# A helical minibinder against the resC carrier domain

The target is the carrier domain of the nonribosomal peptide synthetase resC from Aspergillus sclerotiorum: ESANPAEENLARLWAQVLERKSESIRRGDNFLSLGGDSLAAMRLVNLAARDLRLTLTVADVFNSPILADQANLLRPLV

The starting design is a minibinder of 69 residues: LKKLIRKVERQDRRFQRYLRRYLETDDEEESEEIYELMKDLAKEEFDDAKEIAELRAKLAGLGGGNNNN

Backbone model:
């Protein structure tokens, strides 16, 4: 349902940090509503940098908790 | 409000500095130390972002023309 590879990759990371199945993560899902907290957000930011070489802030996760919106904030890791 | 926003910007820069170090280090003890610092900083940033959102909602109500939730 995502037309954007970054969105698909981010969804996989969400599934990992939230301990859910990848297929259950939809572009309209809310990270906070699925149980995301500060530790999960930190883990997500870490994995995005490590595995995807993309940056995201912890504040971004809180402020843009919808998958599709959050994926739009991803930037290349420098 | 502006002070808090600037605090979050500083927290983010510190977090990103630790993250780069975490990704670069070969030292397991250093990795563990940095990871704990990242956890603490992430909690602070998350809490501060929540406070900013609450303050913005109040100011938008006072300011008038906003999207009401």
């Amino acid at each position: 349902e995502s037309a954007n590879p970054a969105e698909e990759n981010l969804a996989r990371l969400w599934a990992q940090v939230l301990e859910r199945k990848s297929e259950s993560i939809r572009r309209g899902d809310n990270f906070l509503s699925l149980g995301g907290d500060s530790l999960a957000a930190m883990r997500l930011v870490n994995l995005a940098a490590r595995d995807l070489r993309l940056t995201l802030t912890v504040a971004d996760v809180f402020n843009s908790p919808i998958l599709a919106d959050q994926a739009n904030l991803l930037r290349p890791l420098v | 409000l502006k002070k808090l926003i600037r605090k979050v910007e500083r927290q983010d820069r510190r977090f990103q500095r630790y993250l780069r170090r975490y990704l670069e280090t070969d030292d397991e003890e250093e990795s563990e130390e940095i990871y704990e610092l990242m956890k603490d900083l992430a909690k602070e940033e998350f809490d501060d972002a929540k406070e900013i959102a609450e303050l913005r909602a109040k100011l938008a109500g006072l300011g008038g023309g906003n999207n009401n939730n």

The site is mostly helical and largely nonpolar. The binder's first helix lays Phe15, Leu19 and Leu23 along a target surface running from Met42 to Arg50. Its second helix crosses target Met42, Val58 and Ala59 to reach Phe62.

Nothing here is measured in a laboratory: both the structures and the effect of each change are computed predictions. Each trial makes one or more swaps in the best design so far, called the template, and is compared with it.

## The face of the second helix

Trial 1 makes the swap Phe46→Trp. The binder's phenylalanine sits in a pocket formed by target Leu32, Asp37, Ser38, Ala41, Val58 and Phe62. The variant ranks higher and becomes the template. Tryptophan keeps those neighbours and also reaches target Phe31, Gly36 and Val61, so its larger ring system probably fills the pocket more completely.

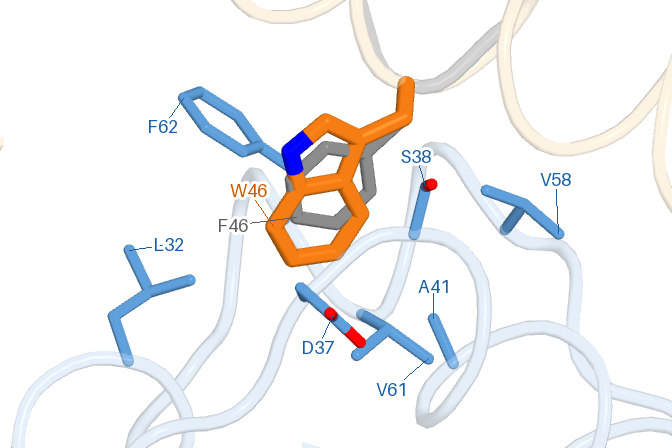
Phe46→Trp is shown with the old side chain in gray, the new one in orange, and target residues including Leu32, Val61 and Phe62 in blue. These views use one predicted model apiece and draw its polar contacts as dashes; the discussion ignores those that don't recur across predictions.

Trial 2 combines Lys39→Val + Trp46→Tyr + Asn69→Val. Binder Lys39 lies against target Leu39 and Met42, Trp46 occupies the pocket, and the terminal Asn69 has no lasting contact. Computed binding goes down. Val39 only grazes the lysine's partners, and Tyr46 gives up target Phe31, Gly36 and Val61. Either loss of packing could be responsible.

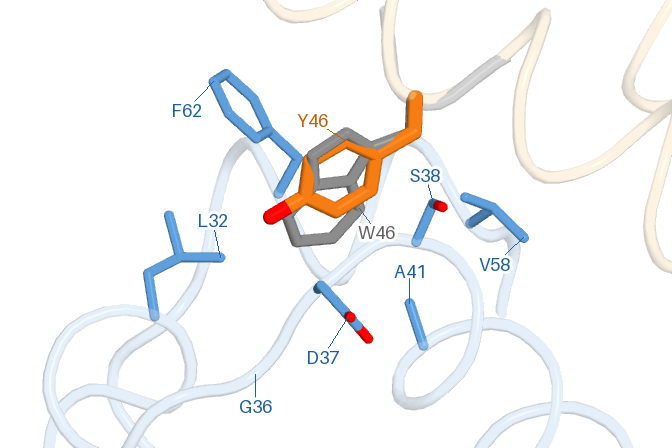
Trp46→Tyr is shown among target Leu32, Ser38, Val58 and Phe62.

Trial 3, Trp46→Met + Ile52→Val, changes the pocket residue and a second-helix position with no regular target partner. The design ranks far lower, and no reliable bound arrangement emerges. A flexible methionine plausibly cannot replace a broad, rigid ring, although its effect is not isolated.

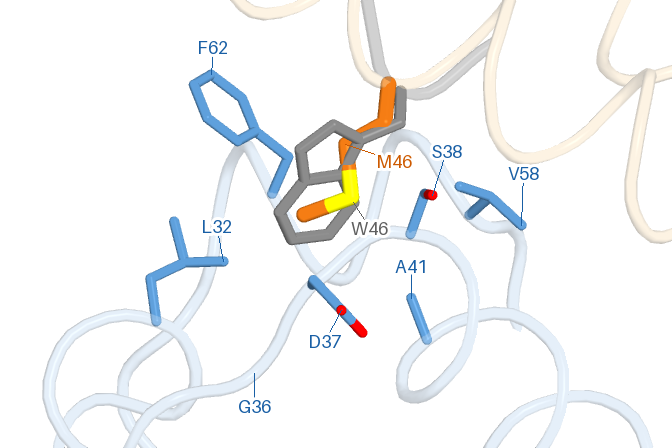
Trp46→Met is shown with target Leu32, Ala41, Val58 and Phe62.

Trial 4 tests Lys43→Asn + Glu45→Phe. Binder Lys43 brushes target Ser38, while Glu45 rests on target Val58 and Ala59 and hydrogen-bonds to the latter's backbone. Computed binding goes down sharply, leaving the binder's placement uncertain. The ring may be too bulky here, or asparagine may weaken the helix.

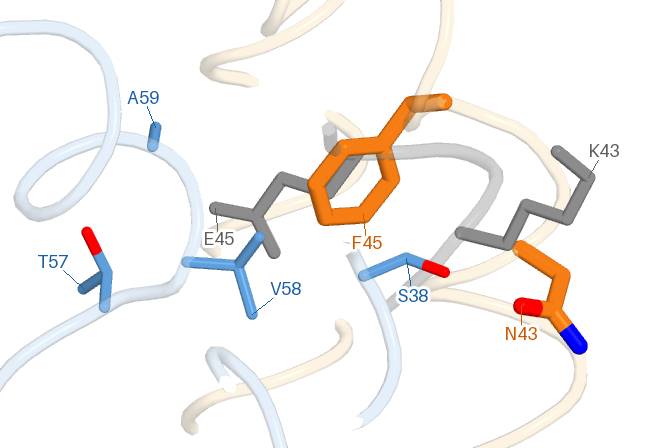
Lys43→Asn + Glu45→Phe is shown beside target Ser38, Val58 and Ala59.

Trial 5 brings together Tyr35→Ile + Ala42→Ile + Ala49→Asp. Binder Tyr35 touches target Met42, binder Ala42 meets target Met42 and Val58, and binder Ala49 faces target Ala59 and Phe62. The result ranks far lower and has no dependable docked structure. A branched side chain at 42 and a charge against nonpolar surface at 49 are both possible causes.

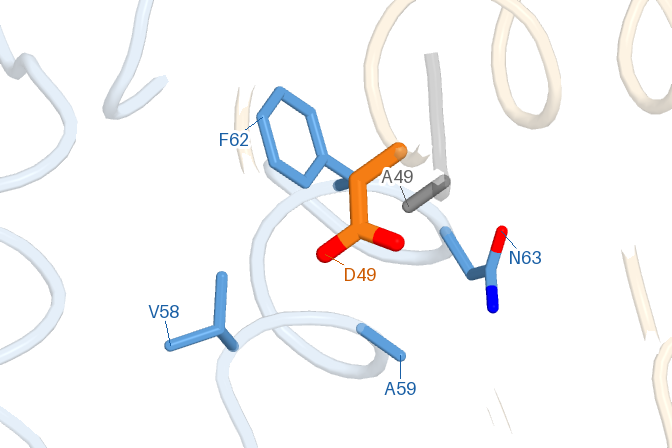
Ala49→Asp is shown near target Ala59, Phe62 and Asn63.

## Where both helices meet target Met42 and Val58

Trial 6 is Phe15→Tyr + Trp46→Glu + Ala53→Ser. Binder Phe15 covers target Met42 and Val45, Trp46 fills the pocket, and Ala53 skims target Phe62. Computed binding goes far down. Tyr15 gains target Val58 and a hydrogen bond to Asn46, but Glu46 keeps only target Phe62 and Ser38, hydrogen-bonding to the serine. Ser53 has no stable contact, and packing is lost at target Asn46 and Ala59. Replacing the pocket's ring with a carboxylate is the likeliest cost.

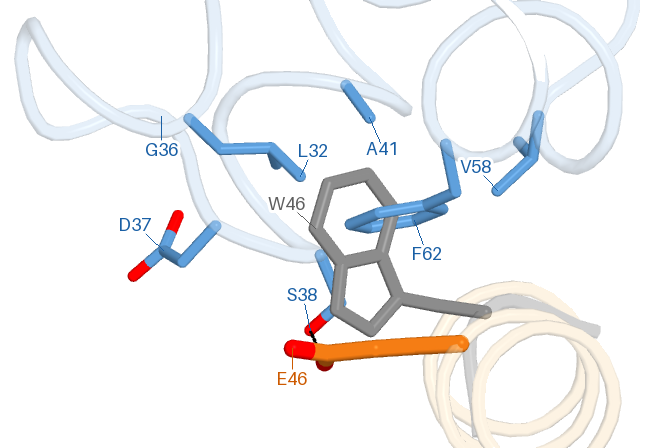
Trp46→Glu is shown with target Asp37, Ser38 and Phe62.

Trial 7 makes Phe15→Leu alone, replacing the ring over target Met42 and Val45. The ranking is about level, and the template stays. Leu15 merely brushes target Val58, and binder Tyr22 leaves target Asn46, suggesting that the phenylalanine's packing is dispensable in this template.

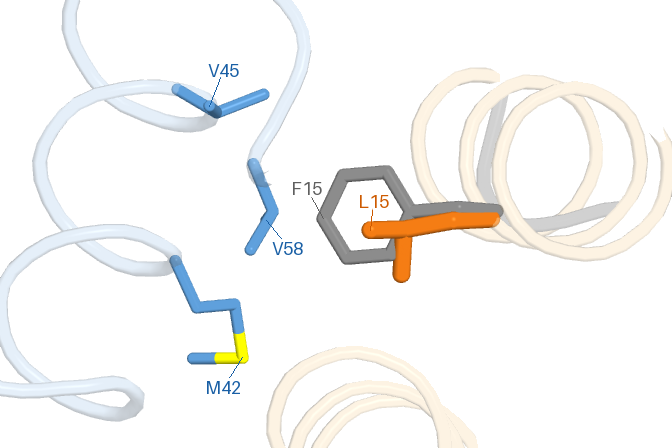
Phe15→Leu is shown beside target Met42, Val45 and Val58.

Trial 8, Lys43→Thr, alters a binder residue at the edge of target Ser38. Computed binding is essentially unchanged, and the swap is not kept. Threonine makes the same glancing contact, as might be expected of a peripheral position.

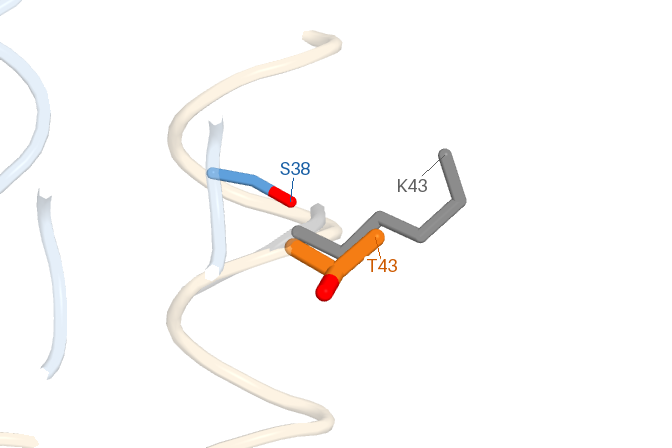
Lys43→Thr is shown next to target Ser38.

Trial 9 applies Ala42→Leu + Glu45→Ala + Ala49→Leu to the binder stretch that covers target Met42, Val58, Ala59 and Phe62. It ranks about even with the template, which is retained. Leu42 adds target Ser38 and Ala41, Leu49 adds target Val58, and binder Asp12 gains hydrogen bonds to the backbone of target Val58 and Ala59. However, Ala45 loses nearly all contact, and binder Trp46 loses target Phe31 and Val58. Gains and losses may cancel.

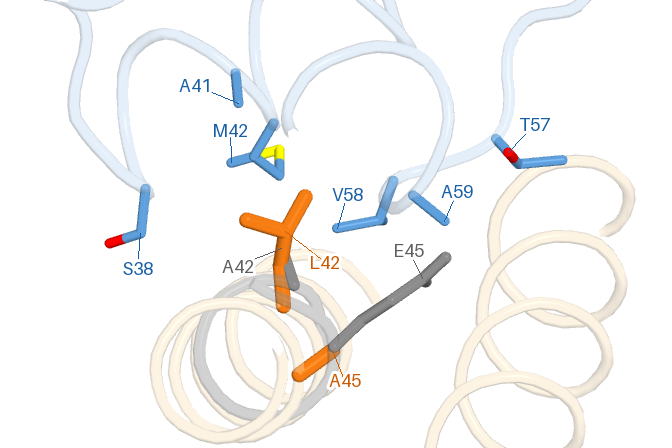
Ala42→Leu + Glu45→Ala is shown with target Ser38, Met42, Val58 and Ala59.

Trial 10 tests Leu19→Ala + Ala42→Glu + Asn69→Lys. Binder Leu19 lies on target Asn46 and Ala49, Ala42 sits against target Met42 and Val58, and Asn69 has no fixed partner. The design ranks far lower and cannot be placed with confidence. Lost leucine packing and a charge at a nonpolar contact may both contribute.

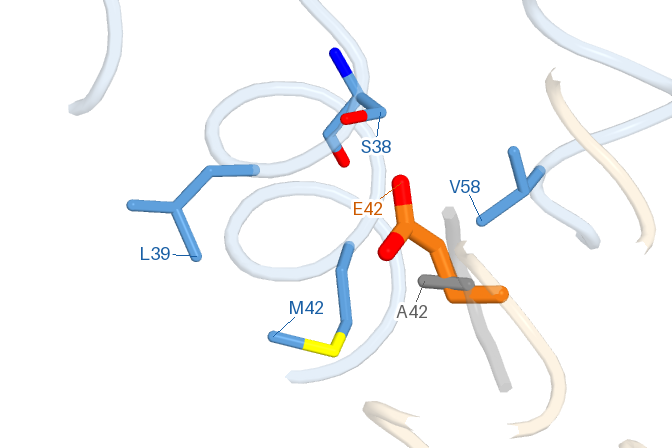
Ala42→Glu is shown among target Ser38, Leu39, Met42 and Val58.

Trial 11 makes Met38→Leu + Ala53→Gln + Leu59→Ala along the second helix. Binder Met38 touches target Met42, Ala53 just reaches target Phe62, and Leu59 makes no persistent contact. Computed binding goes up, and all three swaps enter the template. Leu38 still meets target Met42, Gln53 settles against target Phe62, and binder Phe15 picks up target Val58. Fuller cover of Phe62 may help, but no single swap can be credited.

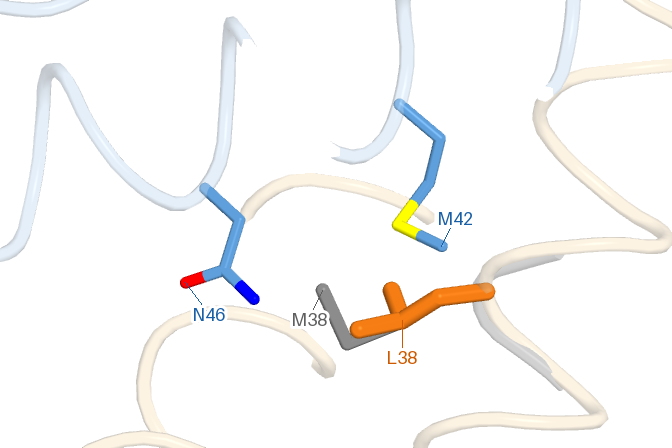
Met38→Leu is shown beside target Met42 and Asn46.

## Hydrogen bonds and outer positions

Trial 12 pairs Gln16→Asn + Ala42→Thr. Binder Gln16 hydrogen-bonds to the backbone of target Leu56, and Ala42 contacts target Met42 and Val58. The pair ranks far lower. Asn16, apparently too short, loses the bond, while Thr42 keeps the alanine's partners and adds target Ser38. Threonine's polarity and branching near the backbone may also suit this helical site poorly.

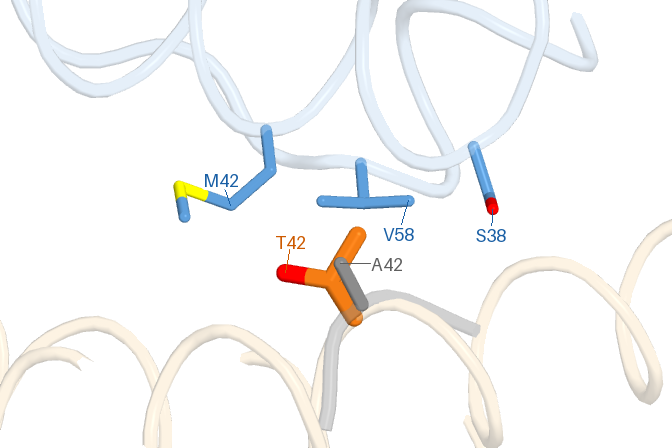
Ala42→Thr is shown with target Ser38, Met42 and Val58.

Trial 13 is Phe15→Tyr + Glu45→Ile. Binder Phe15 now touches target Met42, Val45 and Val58, while Glu45 lies on target Val58 and Ala59 with its bond to the backbone. This design ranks higher and becomes the template. Tyr15 preserves the ring's packing and hydrogen-bonds to target Asn46. Ile45 covers the glutamate's neighbours without its bond or charge. Either change may outweigh the packing lost by binder Tyr22, Leu38 and Ala49.

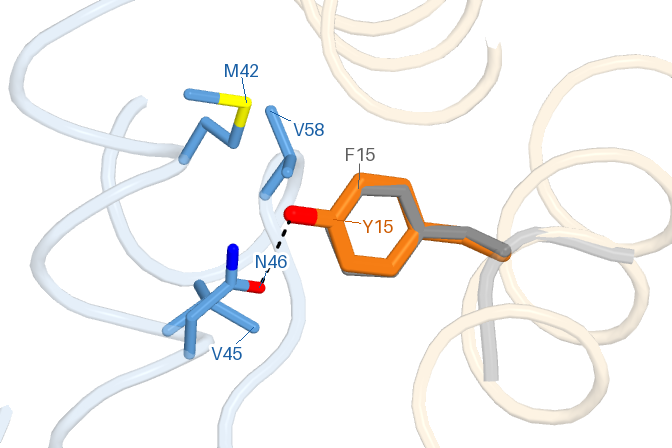
Phe15→Tyr is shown among target Met42, Val45, Asn46 and Val58.

Trial 14, Lys2→Arg + Lys58→Glu, changes a lysine on each binder helix, neither in sustained contact with the target. Computed binding holds about steady, and the template stands. The new residues also stay off the interface, which probably explains why even a charge reversal matters little.

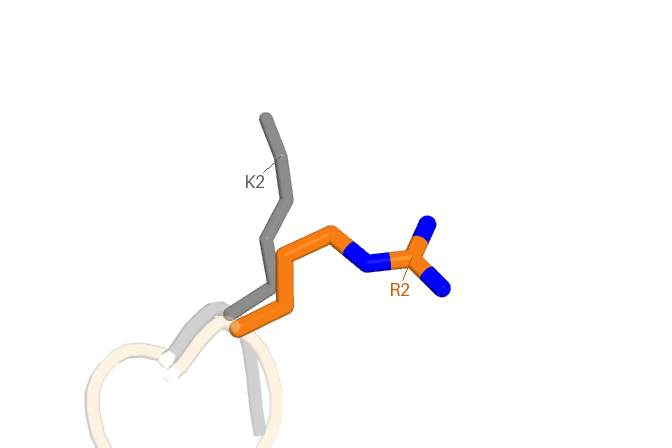
Lys2→Arg is shown with no target residue close enough to draw.

Trial 15 makes Lys2→Arg by itself, at the same remote position. The ranking hardly moves, and lysine is retained. Arginine finds no target partner, and together with the previous trial this suggests that both swaps are close to neutral.

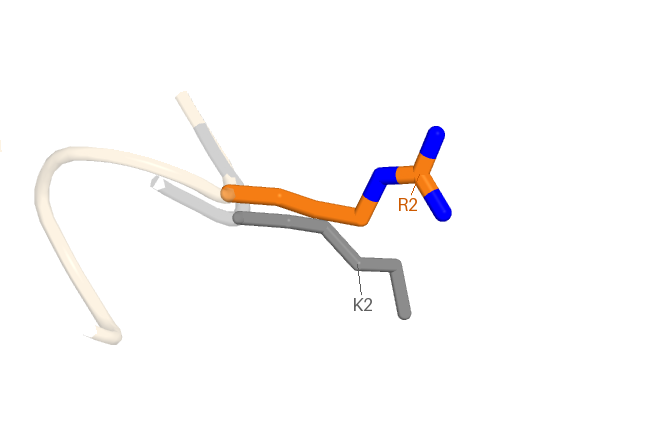
Lys2→Arg appears alone, with the target too distant to draw.

Trial 16 combines Leu38→Glu + Lys50→Met + Gln53→Val. Binder Leu38 lightly touches target Met42 and Asn46, while Lys50 and Gln53 lean on target Phe62. Computed binding goes down. Glu38 hydrogen-bonds to target Asn46, and Met50 and Val53 both keep target Phe62, but binder Trp46 loses target Val58. That shift may matter, though the contacts give no clear explanation.

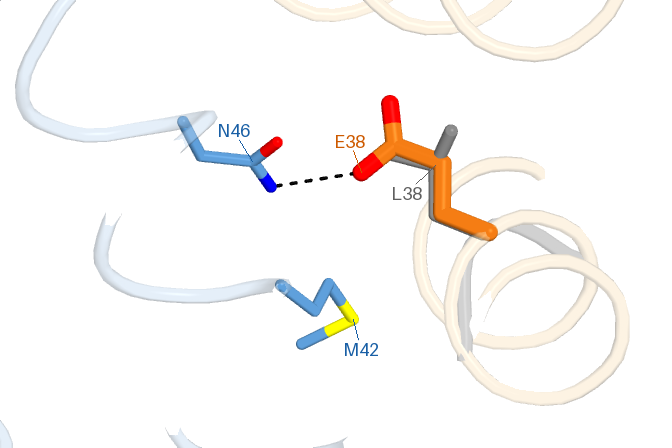
Leu38→Glu is shown near target Met42 and Asn46.

Trial 17 makes Tyr15→Phe + Ile45→Glu + Trp46→Phe, restoring the starting residues at the bond to target Asn46, the patch on target Val58 and Ala59, and the pocket. The design ranks far lower. Glu45 recovers its bond to the backbone and binder Leu38 returns to target Met42, but the Asn46 bond disappears and Phe46 misses target Phe31 and Val61. Given trial 1, the smaller pocket ring probably accounts for part of the drop.

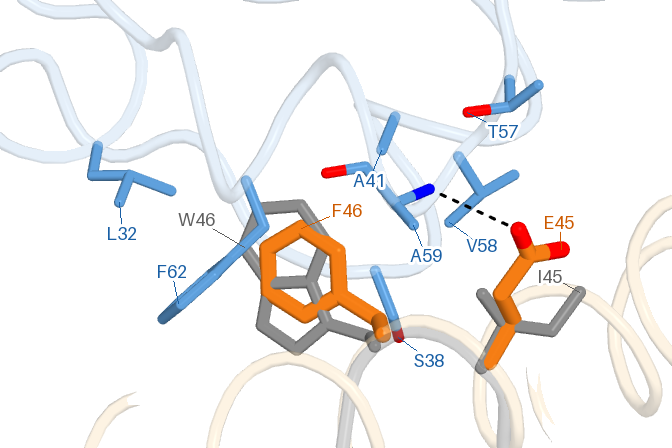
Ile45→Glu + Trp46→Phe is shown with target Leu32, Val58, Ala59 and Phe62.

## The whole interface

The best design comes from trial 13 and ranks far higher than the start. It carries Phe15→Tyr + Met38→Leu + Glu45→Ile + Phe46→Trp + Ala53→Gln + Leu59→Ala.

Its sequence is: LKKLIRKVERQDRRYQRYLRRYLETDDEEESEEIYELLKDLAKEIWDDAKEIQELRAKAAGLGGGNNNN

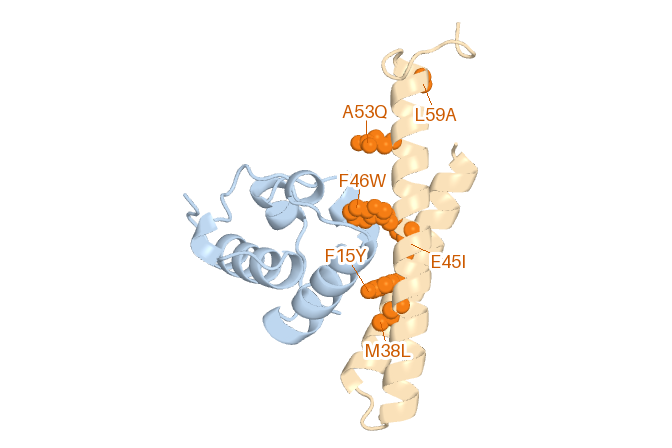
The final complex shows the target in pale blue and the binder in pale orange, with side chains that differ from the start as orange spheres.

The predictions favor, above all, a large aromatic side chain at binder position 46. Tryptophan, reaching target Phe31 and Val61, is the only gain traced to a single swap. They also favor tyrosine at 15, bonded to target Asn46, together with isoleucine at 45 over target Val58 and Ala59. Leucine at 38 and glutamine at 53, the latter against target Phe62, are favored as part of a group. The first helix completes the modelled interface: Asp12 meets target Thr57, Leu19 and Leu23 cover target Ala49, and Gln16 and Arg20 bond to the backbone of target Leu56 and Val78, respectively.

Binder position 42 appears best left as alanine, although leucine is tolerated in one combination. Designs with isoleucine, threonine or glutamate there all rank far lower, always with other swaps present. With the same caution, the predictions argue against smaller or charged residues at binder position 46, phenylalanine at 45, aspartate at 49, and shorter side chains at 16 and 19. They favor a well-filled pocket with nonpolar packing around it, and hydrogen bonds that add to that packing without replacing it.